The target is primosomal replication protein N from Alcanivoracaceae, or possibly one domain of it. The binder is a nanobody (VHH), numbered sequentially along its chain rather than by an antibody scheme.

Target sequence: MSTQQNCCVLTGQIAEIEPVRYTPAGVPRLRVWLEHRSRQEEAGTPREVHARLAVILAGTLTDSASGLNVGDQVRVEGFISRAGLKGDAKDRLQLHAQSLSRLD

Starting nanobody: QVQLQESGGGLVQAGGSLRLSCAASGTDISGATLGWYRQAPGKERELVAGIDPEDNTYYADSVKSRFTISRDNAKNTVYLQMNSLKPEDTAVYYCAARIIRGRLGKYWGQGTQVTVSS

The site spans two stretches of the target: strands and loops from I17 to L30, and a helical segment and loop from T62 to V70. The nanobody's CDR1, CDR2 and framework residue L47 meet the first, while CDR3 reaches both. All structures and changes in binding described here are computed, and none has been checked by experiment.

## T33 in CDR1

The mutation T33->I ranks far worse than the starting design. Threonine lies against target V20 and Y22 and hydrogen-bonds to the V20 backbone, whereas the isoleucine variant has no reliably modelled pose. Isoleucine is larger and lacks the hydroxyl, so the position probably needs a small polar side chain. T33 stays.

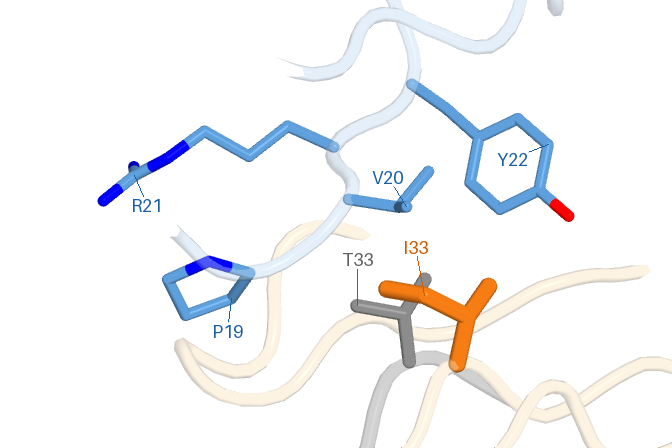
T33->I near target V20 and Y22, with the old side chain gray, the new one orange and target residues blue. The close-ups each come from a single predicted structure, whose polar contacts are dashed; the description keeps to bonds found in a majority of the models.

## Y58 in CDR2

With Y58->Q, predicted binding is reduced. The tyrosine covers the target loop at P24, A25 and G26, while glutamine touches Y22 and T23 instead. A flat ring likely suits this loop of small residues better than a flexible amide does, and tyrosine is kept.

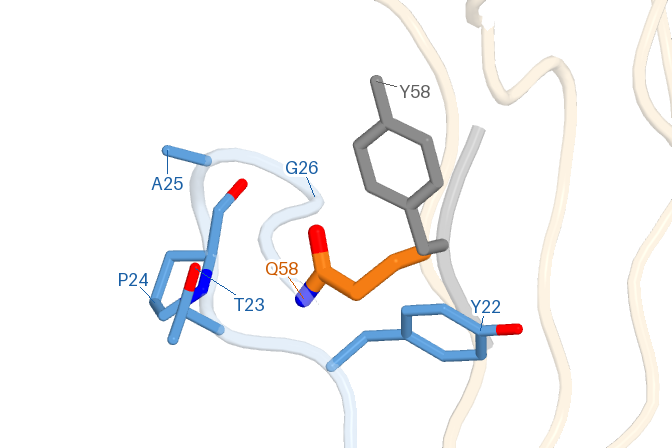
Y58->Q beside target residues Y22 to G26.

## I100 in CDR3

I100->V is computed to be favorable. Isoleucine contacts target I17 and E18; valine keeps only the hydrophobic partner, I17. Binder L104 also gains contact with target L30, so the smaller side chain may let CDR3 settle more comfortably. This variant becomes the best design so far.

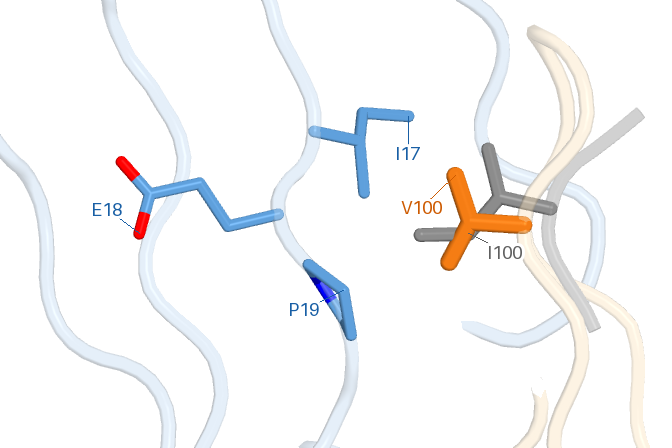
I100->V with target I17, E18 and P19.

## K106 in CDR3

Predicted binding is essentially unchanged by K106->H. Lysine's salt bridge to target D63 gives way to a hydrogen bond and close contact with that residue, plus a backbone hydrogen bond to target S66. Binder L104 loses its contact with target L30. These changes appear to balance, suggesting that a full positive charge is dispensable here. The mutation is not carried forward.

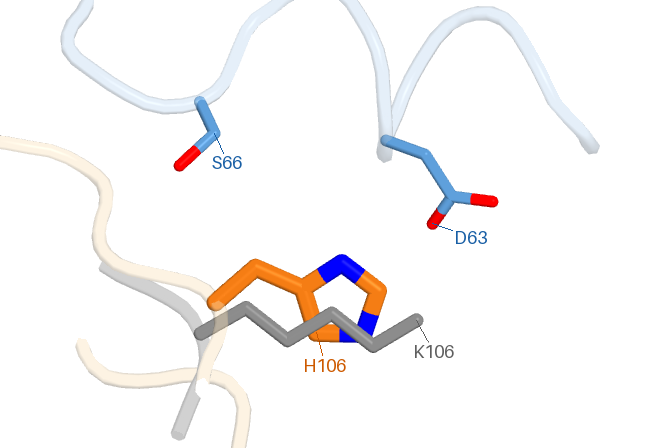
K106->H with target D63 and S66.

## Aspartate at position 58

Y58->D sharply decreases predicted affinity. The tyrosine's cover of target P24 to G26 is replaced by no dependable pose at all. A short, charged side chain is presumably an even poorer substitute for the ring than glutamine, and it is discarded.

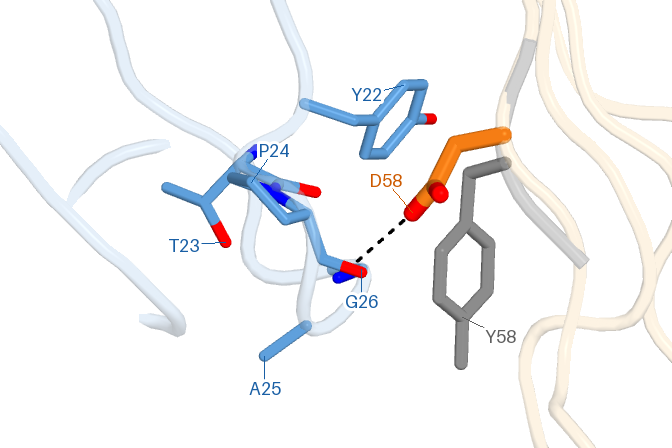
Y58->D beside target residues Y22 to G26.

## G102 in CDR3

The G102->H variant ranks far worse and is dropped. Both residues make the same backbone-to-backbone hydrogen bond with target V70, so the contacts do not explain the loss. The loop may need a shape that glycine adopts more easily, or may lack room for a side chain.

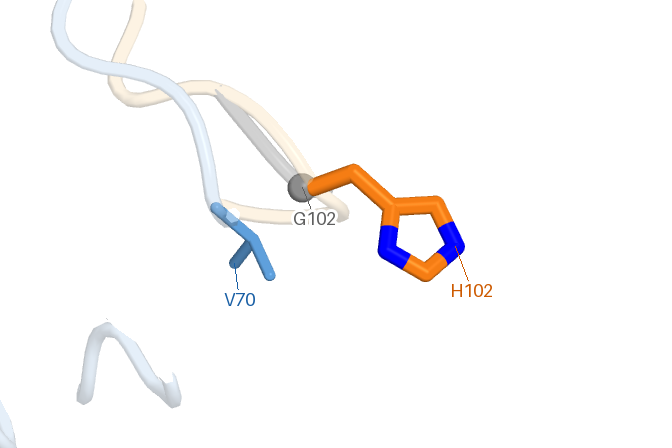
G102->H next to target V70.

## R103 in CDR3

R103->N is computed to be strongly unfavorable. Arginine rests along target G67 and N69, but with asparagine the complex cannot be placed with confidence. Since the arginine makes no salt bridge, the loss of its long aliphatic stem may matter more than the loss of charge. R103 remains.

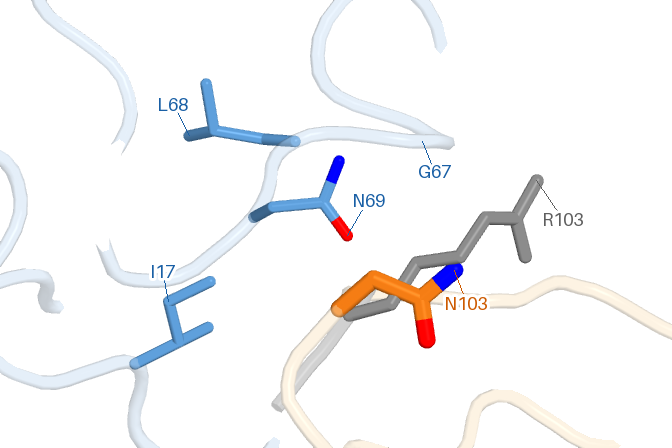
R103->N with target I17, G67, L68 and N69.

## Y58 and G102 together

Combining Y58->Q with G102->S greatly reduces predicted binding. The original residues contact target P24 to G26 and V70 respectively, and the variant yields no trustworthy pose. The drop exceeds that of Y58->Q in the starting design, hinting that even serine is costly at 102, though it is not tested alone. Neither mutation is kept.

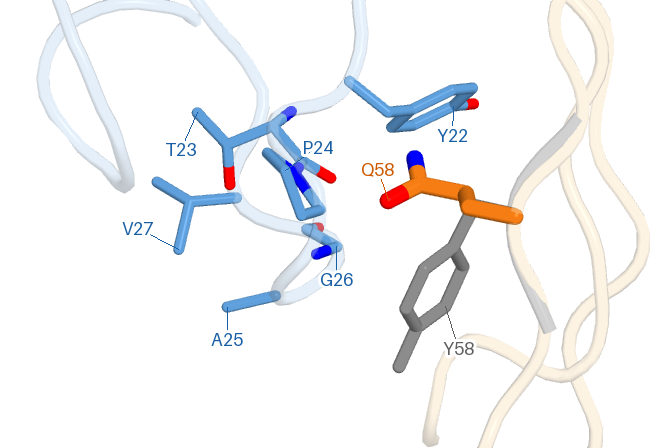
Y58->Q near target Y22 to V27, with the variant laid onto the earlier design's pose.

## Lysine at position 102

G102->K ranks far below the best design so far. The backbone hydrogen bond to target V70 again survives, but binder Y58 loses target P24 and binder L104 loses target L30. A side chain here may shift the nanobody enough to loosen distant contacts, so glycine stays.

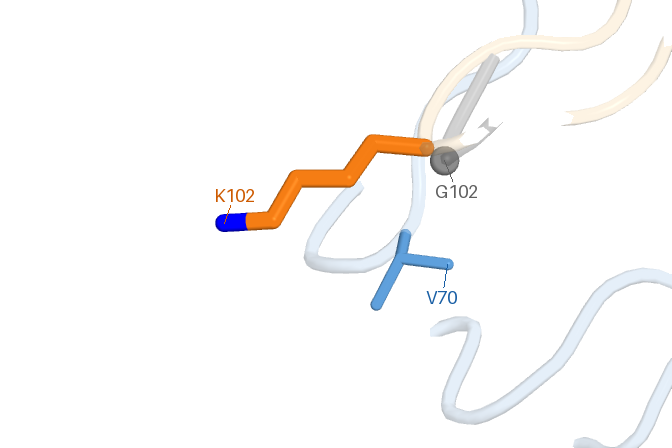
G102->K next to target V70.

## D28 in CDR1 and E54 in CDR2

Predicted affinity increases with D28->S and E54->D. Binder position 28 has no consistent target contact before or after. At 54, aspartate keeps the salt bridge to target R21 while giving up glutamate's additional packing against it. The shorter acid may form that pair with less flexibility to lose, but the effects of the two mutations cannot be separated. Both are carried forward.

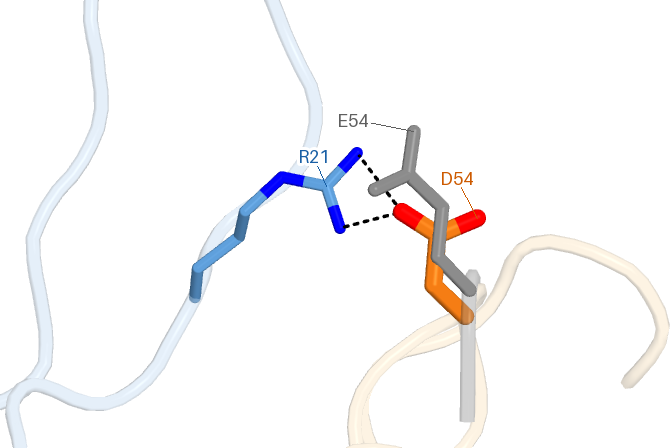
E54->D with target R21.

## G35 in CDR1

G35->S is computed to be unfavorable. Glycine only grazes target Y22, and serine adds a hydrogen bond to it, but the backbone of binder L34 loses its own bond to Y22. The new side chain seems to disturb an existing fit, and it is not retained.

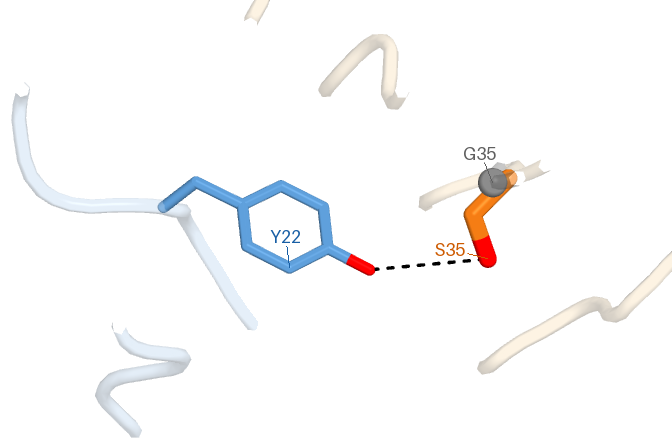
G35->S with target Y22.

## D54 and Y58 in CDR2

The variant carrying D54->F and Y58->E ranks much worse and is set aside. It replaces both an acid paired with target R21 and the ring over target P24 to G26, and no reliable pose emerges. Either could be responsible, although the result agrees with the earlier replacements of Y58.

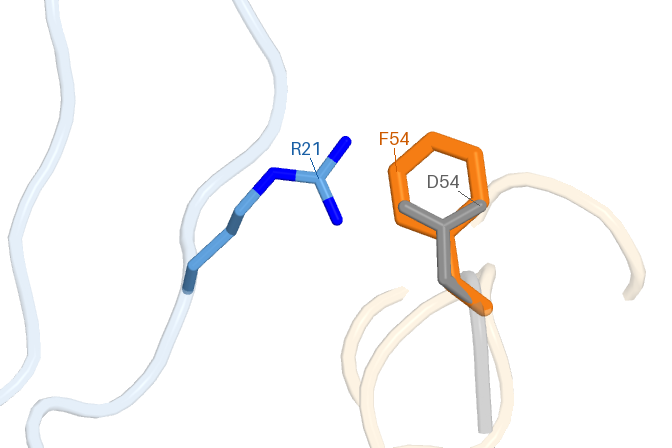
D54->F near target R21, with the variant laid onto the earlier design's pose.

## R98 in CDR3

R98->Y improves predicted binding. Arginine contacts target V20 and P28, hydrogen-bonds to T62 and forms a salt bridge with D63. Tyrosine keeps V20 and P28, and both lies against D63 and hydrogen-bonds to it. Its rigid ring plausibly suits the nonpolar patch better, while its hydroxyl can still serve the acid. This is now the best design so far.

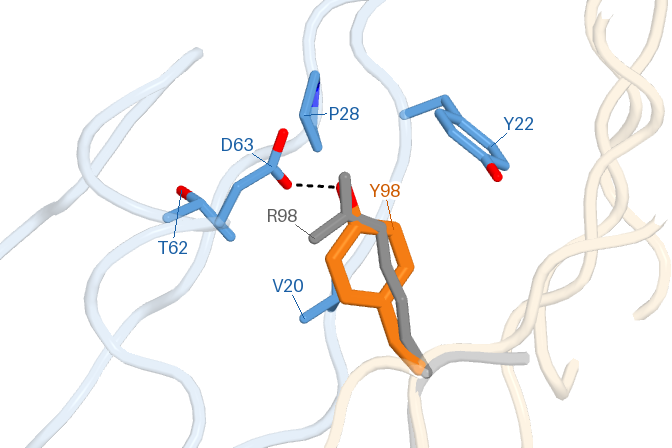
R98->Y among target V20, Y22, P28, T62 and D63.

## R103 and L104 in CDR3

R103->L with L104->F leaves predicted binding about the same. Leucine at 103 keeps target G67 and N69 and adds a backbone hydrogen bond to N69, consistent with aliphatic bulk mattering more than charge. Phenylalanine at 104 retains target A65, S66 and the backbone bonds to G67 and L68, and also reaches I17, V20, L30 and T62. Binder D52 gains packing against target R21. The contacts do not explain why this broader interface brings no gain, and the pair is not adopted.

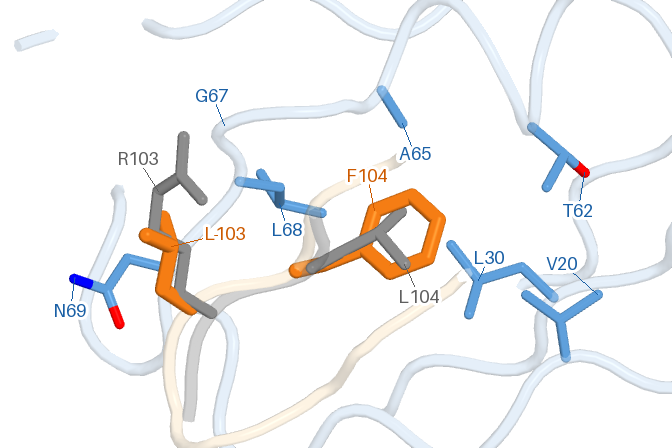
R103->L and L104->F with target V20, L30, T62, A65 and G67 to N69.

## L34 and G35 in CDR1

Predicted affinity falls steeply with L34->M and G35->E. Glutamate presses against target Y22 and hydrogen-bonds to it, but position 34 loses its backbone bond to that residue. Binder L47 also loses target Y22 and G26, and binder D52 loses its salt bridge to target R21. Crowding at 35 would fit the serine result, though methionine may contribute. Both mutations are dropped.

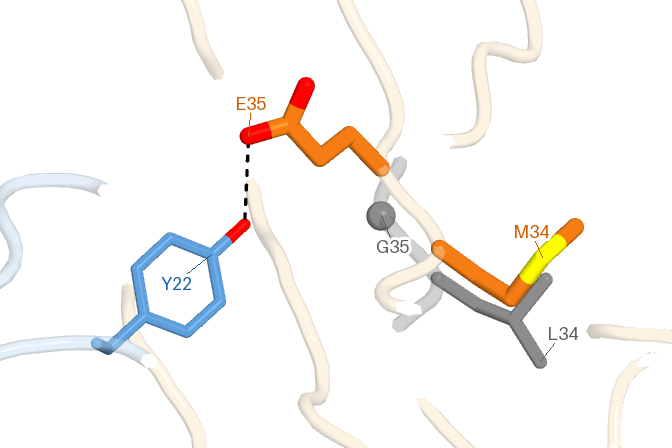
L34->M and G35->E with target Y22.

## D52 in CDR2 and Y98 in CDR3

Together, D52->Q and Y98->I are computed to be highly unfavorable. Glutamine trades the salt bridge to target R21 for contact with R21 and Y22 and a hydrogen bond to the Y22 backbone. Isoleucine keeps target V20 but loses P28 and D63, while binder L104 regains target L30. Either the lost charge pair or the lost ring could account for the result, and neither mutation is kept.

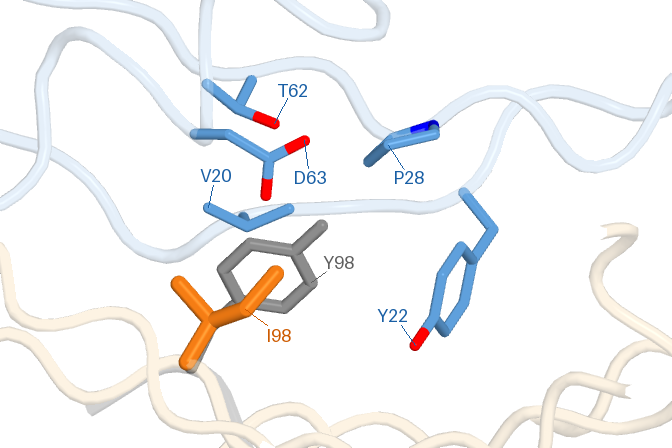
Y98->I among target V20, Y22, P28, T62 and D63.

## G105 and K106 in CDR3

G105->D with K106->L ranks better, and both are kept. Glycine brushes target S66, and aspartate touches S66 and G67 just as lightly. Leucine gives up lysine's salt bridge to target D63 but preserves the packing against it and the backbone hydrogen bond to S66. As with histidine, the charge at 106 appears unnecessary. The contacts show no clear source for the gain, and neither mutation can be credited alone.

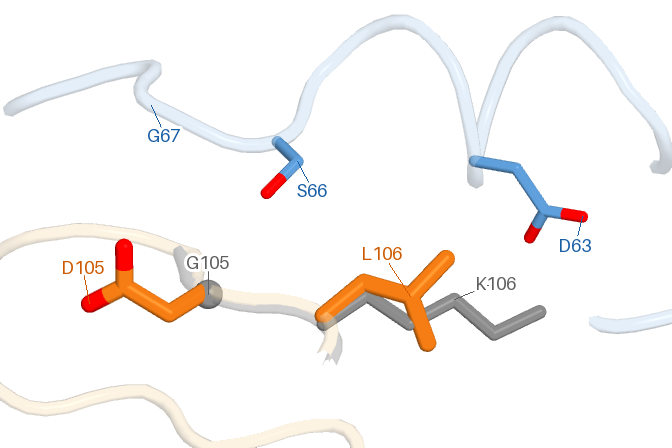
G105->D and K106->L with target D63, S66 and G67.

## The resulting design

The best design overall carries D28->S, E54->D, R98->Y, I100->V, G105->D and K106->L. It ranks far better than the start, and its interface is predicted with confidence.

Final nanobody: QVQLQESGGGLVQAGGSLRLSCAASGTSISGATLGWYRQAPGKERELVAGIDPDDNTYYADSVKSRFTISRDNAKNTVYLQMNSLKPEDTAVYYCAAYIVRGRLDLYWGQGTQVTVSS

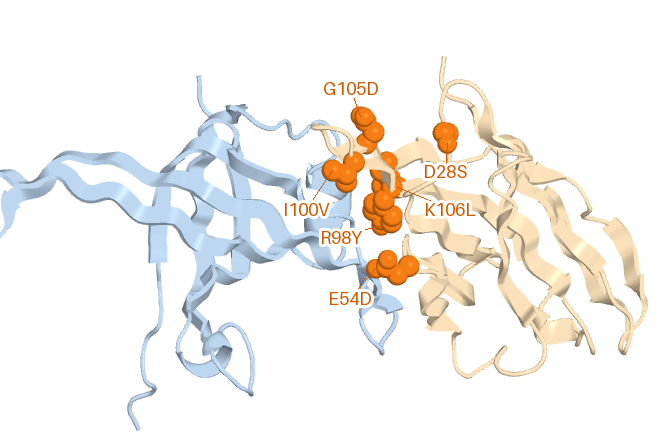
The whole final complex, with the target pale blue, the binder pale orange and side chains that differ from the start as orange spheres.

## What the target wants

Along the target's first stretch, the predictions favor a small hydroxyl-bearing residue at binder 33 for V20, and glycine at 35, which leaves target Y22 settled against binder L47 and the L34 backbone. They favor tyrosine at 58 over the target's P24 to G26 loop. Aspartates at 52 and 54 pair with target R21, although both were only changed alongside other mutations.

In CDR3, they favor tyrosine at 98 to span target V20, P28 and D63, and a compact valine at 100 against target I17. The backbones of binder 102, 104 and 106 hydrogen-bond to the target's S66 to V70 loop, with glycine preferred at 102. Position 103 appears to need aliphatic bulk and 104 a hydrophobic side chain, while 106 needs no positive charge.

The predictions argue against adding side chains at binder 35 or 102, replacing the ring at 58 with an amide or acid, and placing isoleucine at 33 or asparagine at 103. Extra contacts alone are a poor guide on this target, and salt bridges to its D63 can be given up when packing there is maintained.